Sculpting a minibinder for a DUF6898 protein

The target is a DUF6898 domain-containing protein from Novispirillaceae.

Target sequence: MELVVGKACMVAPSSDEVLFEIRILGNSAQVSAIHVPTNTEVKVVCPAALPAALMQKAALRRLLWVLGRPKRP

Starting minibinder: SSEDFDVRIRADLRGLSEEVVKRGVEEAVREAVRRGYDPRDYYFLIHGRVIVDGEEKYVRILARLRPDRRIDVLRIEVYDEDPSPETVVARPLQ

Co-folded model of the target and the binder:
Amino acid sequence: MELVVGKACMVAPSSDEVLFEIRILGNSAQVSAIHVPTNTEVKVVCPAALPAALMQKAALRRLLWVLGRPKRP
Amino acid sequence: SSEDFDVRIRADLRGLSEEVVKRGVEEAVREAVRRGYDPRDYYFLIHGRVIVDGEEKYVRILARLRPDRRIDVLRIEVYDEDPSPETVVARPLQ
């Protein structure tokens, strides 16, 4: 039994970065945004024809909302 | 005593063998380091596949390579269908 690695992407943790994964499924795109330092991930669905920058923006908006919860006094 | 990577599983194995995960993660990190020639503190998002009881499974792993050659496996996901993306992009949060 062996795990065959297909793809590996690297992100430096000293950068407060978001990793976006875009997967096309017919006329739809599944867009994952991962806030790597907190291991927080969201997924959104976009039209596959949507420009990649707008796909990323939509996923980022959802991610920022999740990262900001819960903000309590 | 070896200068090999020290892989620590910090996630649910999801029915995978610990040994299989450790070897695959180590292989992925070793390949990336060789191509970069400067081992650093990095996160790795790894897509792979494995045969479990004659069935092909797809694996998505988040791991962290530390400067002291320790690799923490932080998340393991197993899928029946290939979740691999066509595009991967890293951007600053701001």

All structures and binding effects here are computed predictions, and none is an experimental finding.

Round 1 tries Val21→Ile/Tyr42→Arg/Leu45→Arg/Arg91→Asp on the binder. Val21 has no regular contact, Tyr42 rests on target Met10 and Ala12, Leu45 lies against target Leu19 and Glu21, and Arg91 against target Phe20. The result is a large predicted loss, with no reliable placement of the binder. Putting charges into two packing positions is a plausible cause.

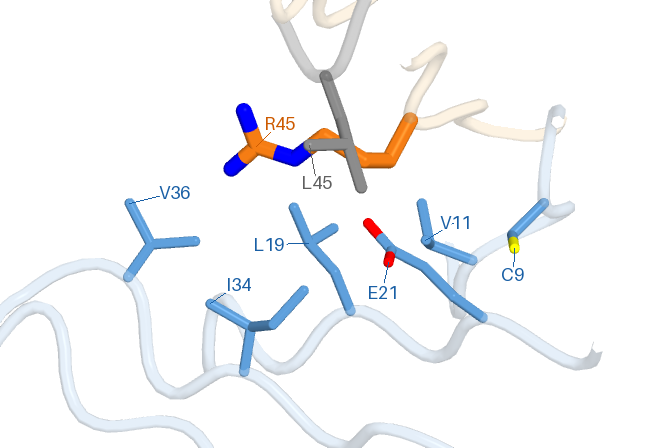
Leu45→Arg near target Cys9, Leu19 and Glu21, with the old side chain gray, the new one orange and target residues blue. The close-ups each come from a single predicted structure, whose polar contacts are dashed; only those that persist from model to model count as bonds in the text.

Round 2 makes Val52→Trp/Arg75→Gly/Arg91→Gln/Leu93→Asn. Val52 grazes target Met1, Arg75 forms a salt bridge with target Glu41, Arg91 meets target Phe20, and Leu93 nestles against target Val18 and Leu64. This variant ranks far lower, and its position on the target is uncertain. Giving up a salt bridge and a hydrophobic contact together may be too costly.

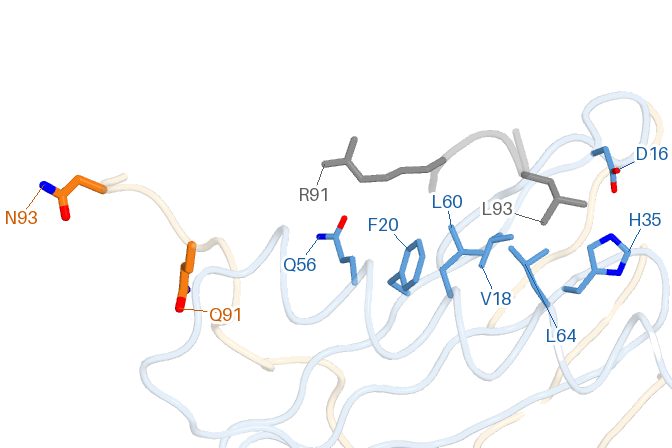
Arg91→Gln/Leu93→Asn overlaid on the starting pose, near target Val18, Phe20 and Leu64.

Round 3 brings Tyr42→Phe/Leu45→Asp/Ile61→Phe/Val89→Ala. Tyr42 and Leu45 pack as described, Ile61 skims target Leu3, and Val89 shares backbone hydrogen bonds with target Phe20. The predicted effect is strongly negative, and no dependable complex emerges. Asp45 is a natural suspect, since it would sit between the target's greasy Leu19 and negatively charged Glu21.

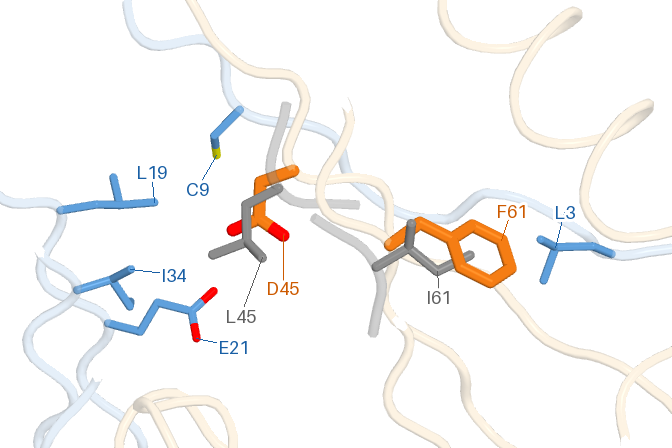
Leu45→Asp/Ile61→Phe overlaid on the starting pose, near target Leu3, Leu19 and Glu21.

Round 4 tests Ala28→Met/Tyr43→Leu/Arg60→His/Leu93→Met. Ala28 touches target Val5, Tyr43 covers target Pro13 and Val36, Arg60 bridges to target Glu21 and Glu41, and Leu93 contacts target Asp16, Val18 and Leu64. The set is predicted to diminish binding. Met28 additionally reaches target Ala8, but Leu43 lets go of Pro13, His60 forms neither salt bridge, and Met93 hardly meets the target. Those losses probably outweigh the addition.

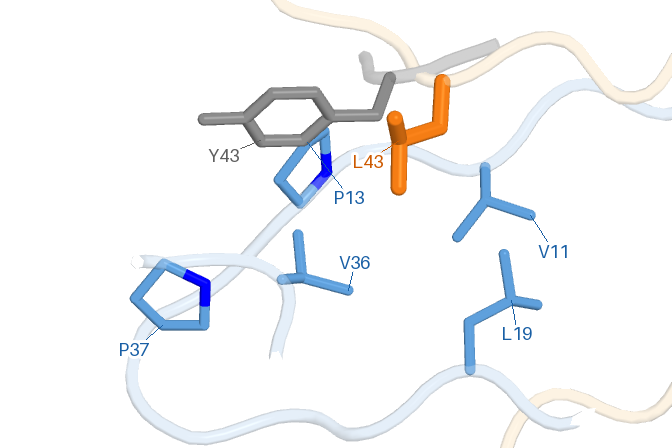
Tyr43→Leu beside target Val11, Pro13 and Val36.

Round 5 changes the binder's last strand with Val88→Ala/Val89→Phe/Arg91→Ala. Val88 sits against target Cys9, while Val89 and Arg91 pair through their backbones with target Phe20 and Val18. A predicted gain follows, and this design becomes the parent, the base for further mutations. All three new residues touch the target only lightly, though binder Pro39 picks up target Met10 and binder Leu93 finds target Phe20. These contacts do not clearly explain the gain.

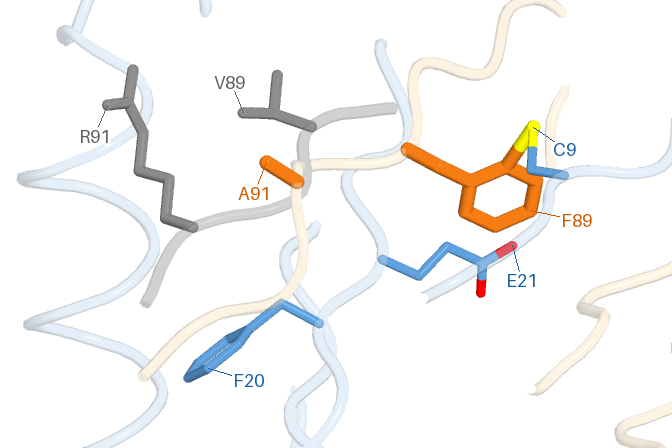
Arg91→Ala/Val89→Phe near target Cys9, Phe20 and Glu21, with the old binder overlaid on the new pose.

Round 6 is Leu45→Phe alone. In the parent, this residue of the binder's second strand pairs with the backbone of target Cys9 and leans on target Glu21. The mutation is predicted to boost binding and is carried forward. Phe45 keeps those contacts and adds target Val11, Leu19 and Ile34, while binder Leu62 and Arg75 also settle onto Ile34. The broad ring seems to fill a hydrophobic patch that leucine only partly covers.

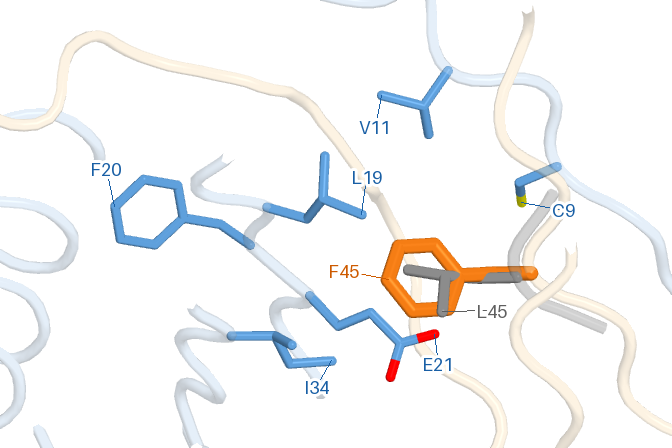
Leu45→Phe among target Val11, Leu19, Glu21 and Ile34.

Round 7 tries Tyr43→His, two positions along the same strand. The tyrosine pairs with the backbone of target Val11 and spreads over target Pro13, Leu19 and Val36. The predicted loss is large. His43 gains a backbone bond to target Ala12 and touches Ser14 but leaves Pro13, as Leu43 did. This site probably needs a large, mostly nonpolar ring, and an extra hydrogen bond does not compensate.

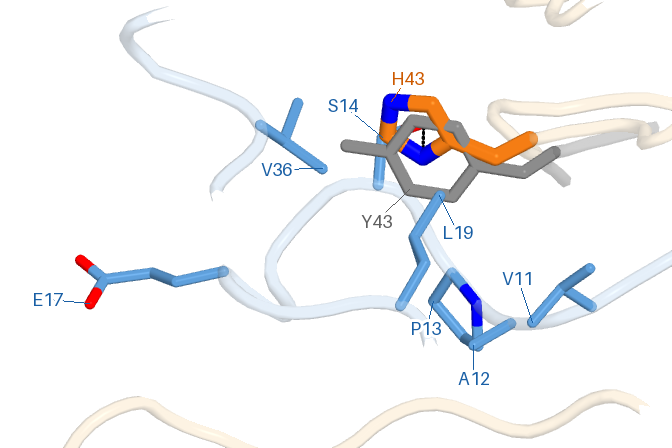
Tyr43→His among target Ala12, Pro13, Ser14, Leu19 and Val36.

Round 8 combines Phe44→Met/Asp82→Pro/Ala91→Gln. Phe44 lies on target Met10, Asp82 has no lasting contact, and Ala91 brushes target Val18, Phe20 and Gln56. The variant ranks lower than the parent. Met44 still meets Met10, but neither Pro82 nor Gln91 holds onto the target. The binder shifts, and its Phe89 and Leu93 lose target Ile22 and Asp16, which may account for the drop.

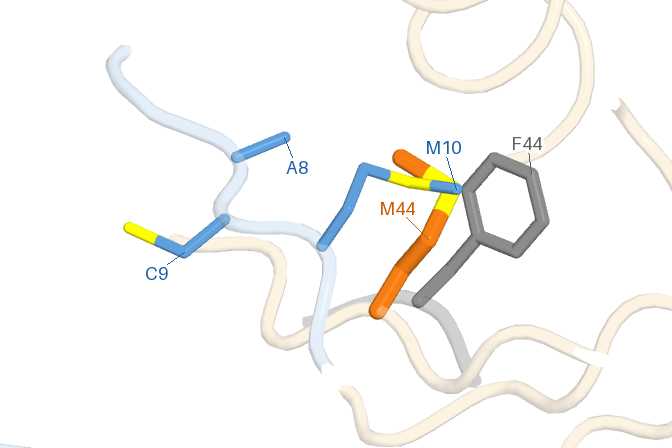
Phe44→Met beside target Ala8, Cys9 and Met10.

Round 9 makes Ile51→Val/Arg60→Met/Leu62→Glu. Ile51 just reaches target Met1, Arg60 engages target Glu21 and Glu41, and Leu62 rests on target Leu19 and Ile34. Predicted binding falls sharply, leaving no trustworthy pose. The likely trouble is removing a positive charge from an acidic site while pushing a negative one against a hydrophobic patch.

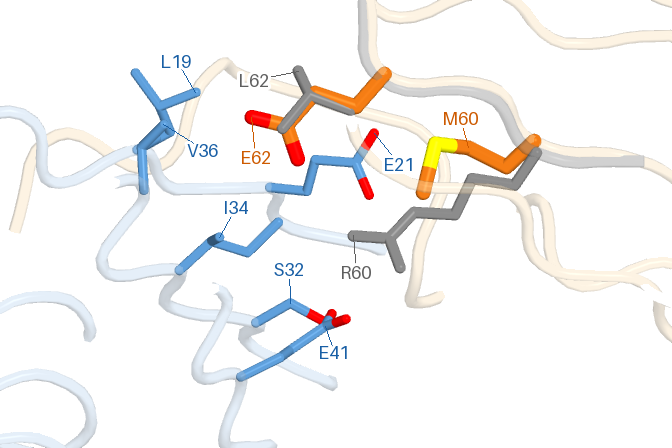
Arg60→Met/Leu62→Glu overlaid on the parent's pose, near target Leu19, Glu21, Ile34 and Glu41.

Round 10 introduces Tyr43→Asp/Arg49→Trp/Asp82→Leu. Tyr43 spans target Pro13, Leu19 and Val36, Arg49 pairs with the backbone of target Val4, and Asp82 stays clear. The design ranks much lower and cannot be placed with confidence. A short, charged Asp43 would leave the tyrosine's patch uncovered, although the other mutations may contribute.

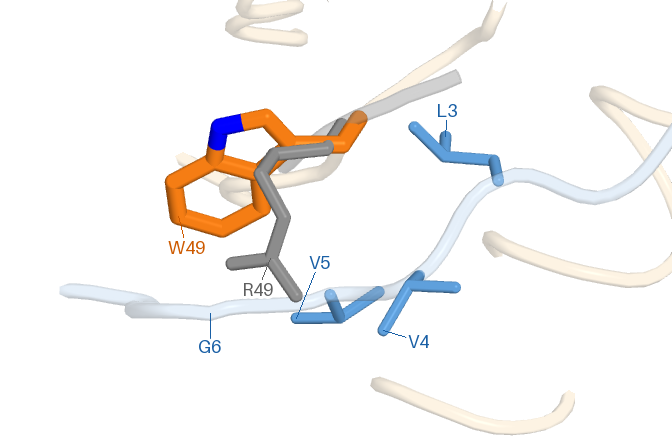
Arg49→Trp overlaid on the parent's pose, near target Leu3, Val4 and Val5.

Round 11 tests Glu27→Tyr/Phe45→Tyr/Arg49→Gln/Pro92→Leu. Glu27 touches target Val5, Phe45 sits among target Val11, Leu19 and Ile34, Arg49 pairs with target Val4, and Pro92 makes no persistent contact. This is another large predicted loss without a settled pose. Tyr45 might bury its hydroxyl in nonpolar surroundings, but it is only one of four candidates.

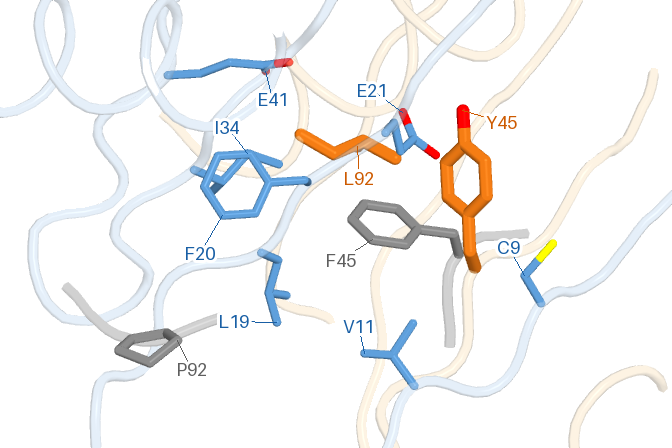
Phe45→Tyr/Pro92→Leu overlaid on the parent's pose, near target Val11, Leu19, Phe20 and Ile34.

Round 12 applies Arg60→Ser/Pro85→Glu/Glu86→Gln. Arg60 holds its two salt bridges, Pro85 has a backbone hydrogen bond to target Lys7, and Glu86 lightly meets target Lys7 and Ile24. The predicted effect is negative. Glu85 pairs with Ile24 and Gln86 takes over Lys7, while Ser60 manages only a hydrogen bond to target Glu21. Binder Arg75 now bridges to Glu21, which apparently does not make up for losing Arg60.

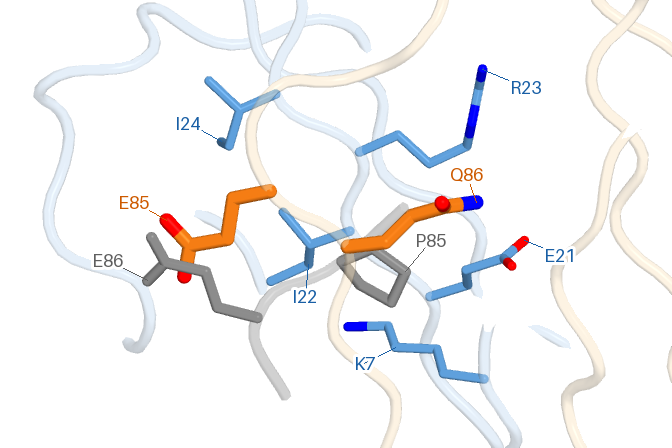
Pro85→Glu/Glu86→Gln near target Lys7, Arg23 and Ile24, with the old binder overlaid on the new pose.

Round 13 makes Val20→Ala/Ile46→Leu/Ala88→Val/Phe89→Val, the latter two restoring starting residues. Val20 contacts the target's first three residues, Ile46 touches target Val5, Ala88 grazes target Cys9, and Phe89 leans on target Ile22. The combination ranks higher and becomes the new parent.

Ala20 keeps only target Met1, which binder Leu16 and Ser17 now also reach, and Leu46 extends to target Ala8. Val88 packs against target Cys9, Glu21 and Arg23, and Val89 pairs with the backbone of Ile22, two residues along from its starting partner. Valine favors strands, so firmer pairing may help, though no single mutation can claim the credit.

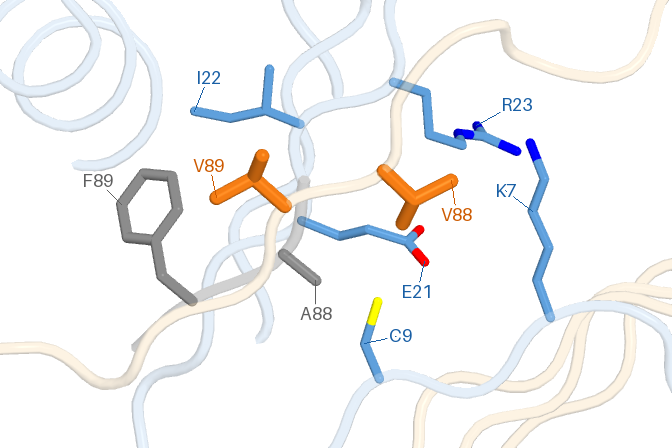
Phe89→Val/Ala88→Val near target Cys9, Glu21, Ile22 and Arg23, with the old binder overlaid on the new pose.

Round 14 tries Arg66→Tyr/Arg75→Ala/Ala91→Gln. Arg66 has no regular partner, Arg75 engages target Ile34, Asn39 and Glu41, and Ala91 now pairs with the backbone of target Phe20. These mutations are predicted to diminish binding greatly. Tyr66 stays off the target, Ala75 scarcely reaches Asn39, and Gln91 touches Phe20 without pairing. Losing both the arginine's network and some strand pairing probably explains the result.

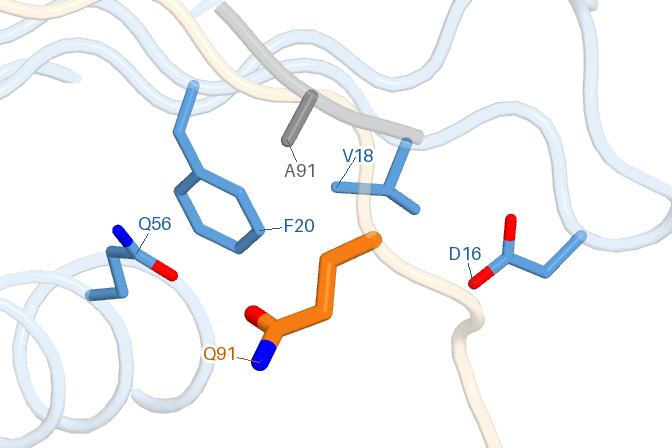
Ala91→Gln near target Val18, Phe20 and Gln56, with the old binder overlaid on the new pose.

Round 15 combines Phe44→Met/Glu86→Arg/Ala91→Gln. Phe44 rests on target Met10, Glu86 bonds to the backbone at target Ile24 and Gly26, and Ala91 pairs with target Phe20. The variant ranks far below the parent. Met44 keeps its contact, but Arg86 and Gln91 merely lie against Ile24 and Phe20. The binder's last strand slips back to its starting alignment, which may be less favorable.

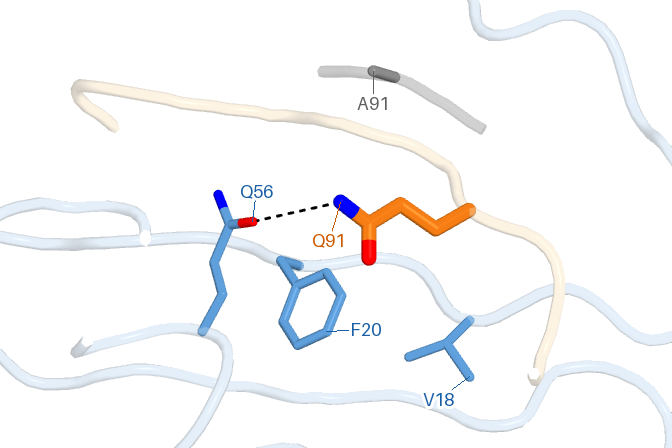
Ala91→Gln beside target Val18, Phe20 and Gln56, with the old binder overlaid on the new pose.

Round 16 isolates Ala91→Gln, at the residue paired with target Phe20. The outcome is a predicted loss. Gln91 gives up that pairing and only brushes its surroundings, and binder Thr87 loses its backbone bond to target Ile24. A small side chain probably lets the strand lie closer, consistent with Arg91's replacement being part of an earlier gain.

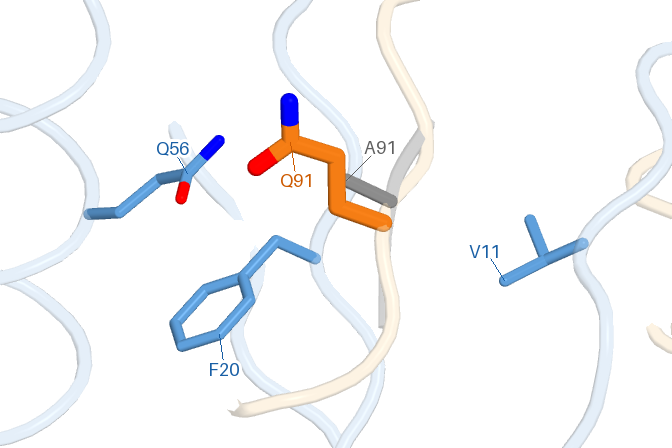
Ala91→Gln near target Val11, Phe20 and Gln56.

The best design is the one from round 13. It differs from the start by Val20→Ala/Leu45→Phe/Ile46→Leu/Arg91→Ala and ranks far higher, with a confidently predicted interface.

Final minibinder: SSEDFDVRIRADLRGLSEEAVKRGVEEAVREAVRRGYDPRDYYFFLHGRVIVDGEEKYVRILARLRPDRRIDVLRIEVYDEDPSPETVVAAPLQ

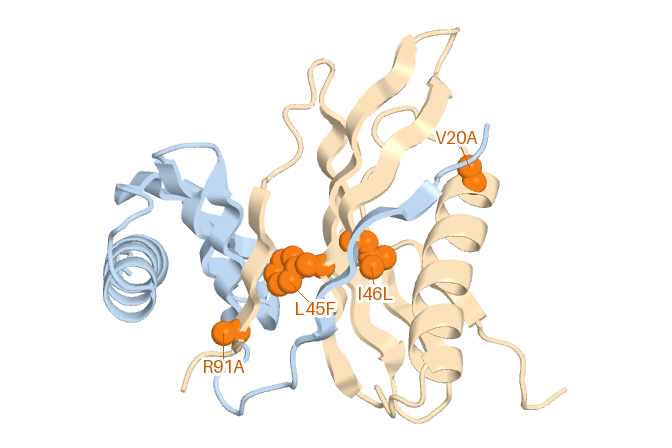
The final complex, with the target pale blue, the binder pale orange and side chains that differ from the start as orange spheres.

The predictions favor a binder that pairs with two target strands: binder residues 43 to 49 along target Val4 to Val11, and binder residues 86 to 93 along target Val18 to Ile24. Single mutations give the clearest preferences. These are phenylalanine over leucine at binder position 45 for the target's Val11, Leu19 and Ile34 patch, tyrosine over histidine at 43 for target Pro13 and Val36, and alanine over glutamine at 91.

Combined mutations suggest keeping binder Arg60 and Arg75 opposite target Glu21 and Glu41, hydrophobic leucines at 62 and 93, and valines at 88 and 89. The predictions argue against charges at binder positions 43, 45 and 62, against shortening either arginine, and against changes that loosen the last strand's backbone pairing.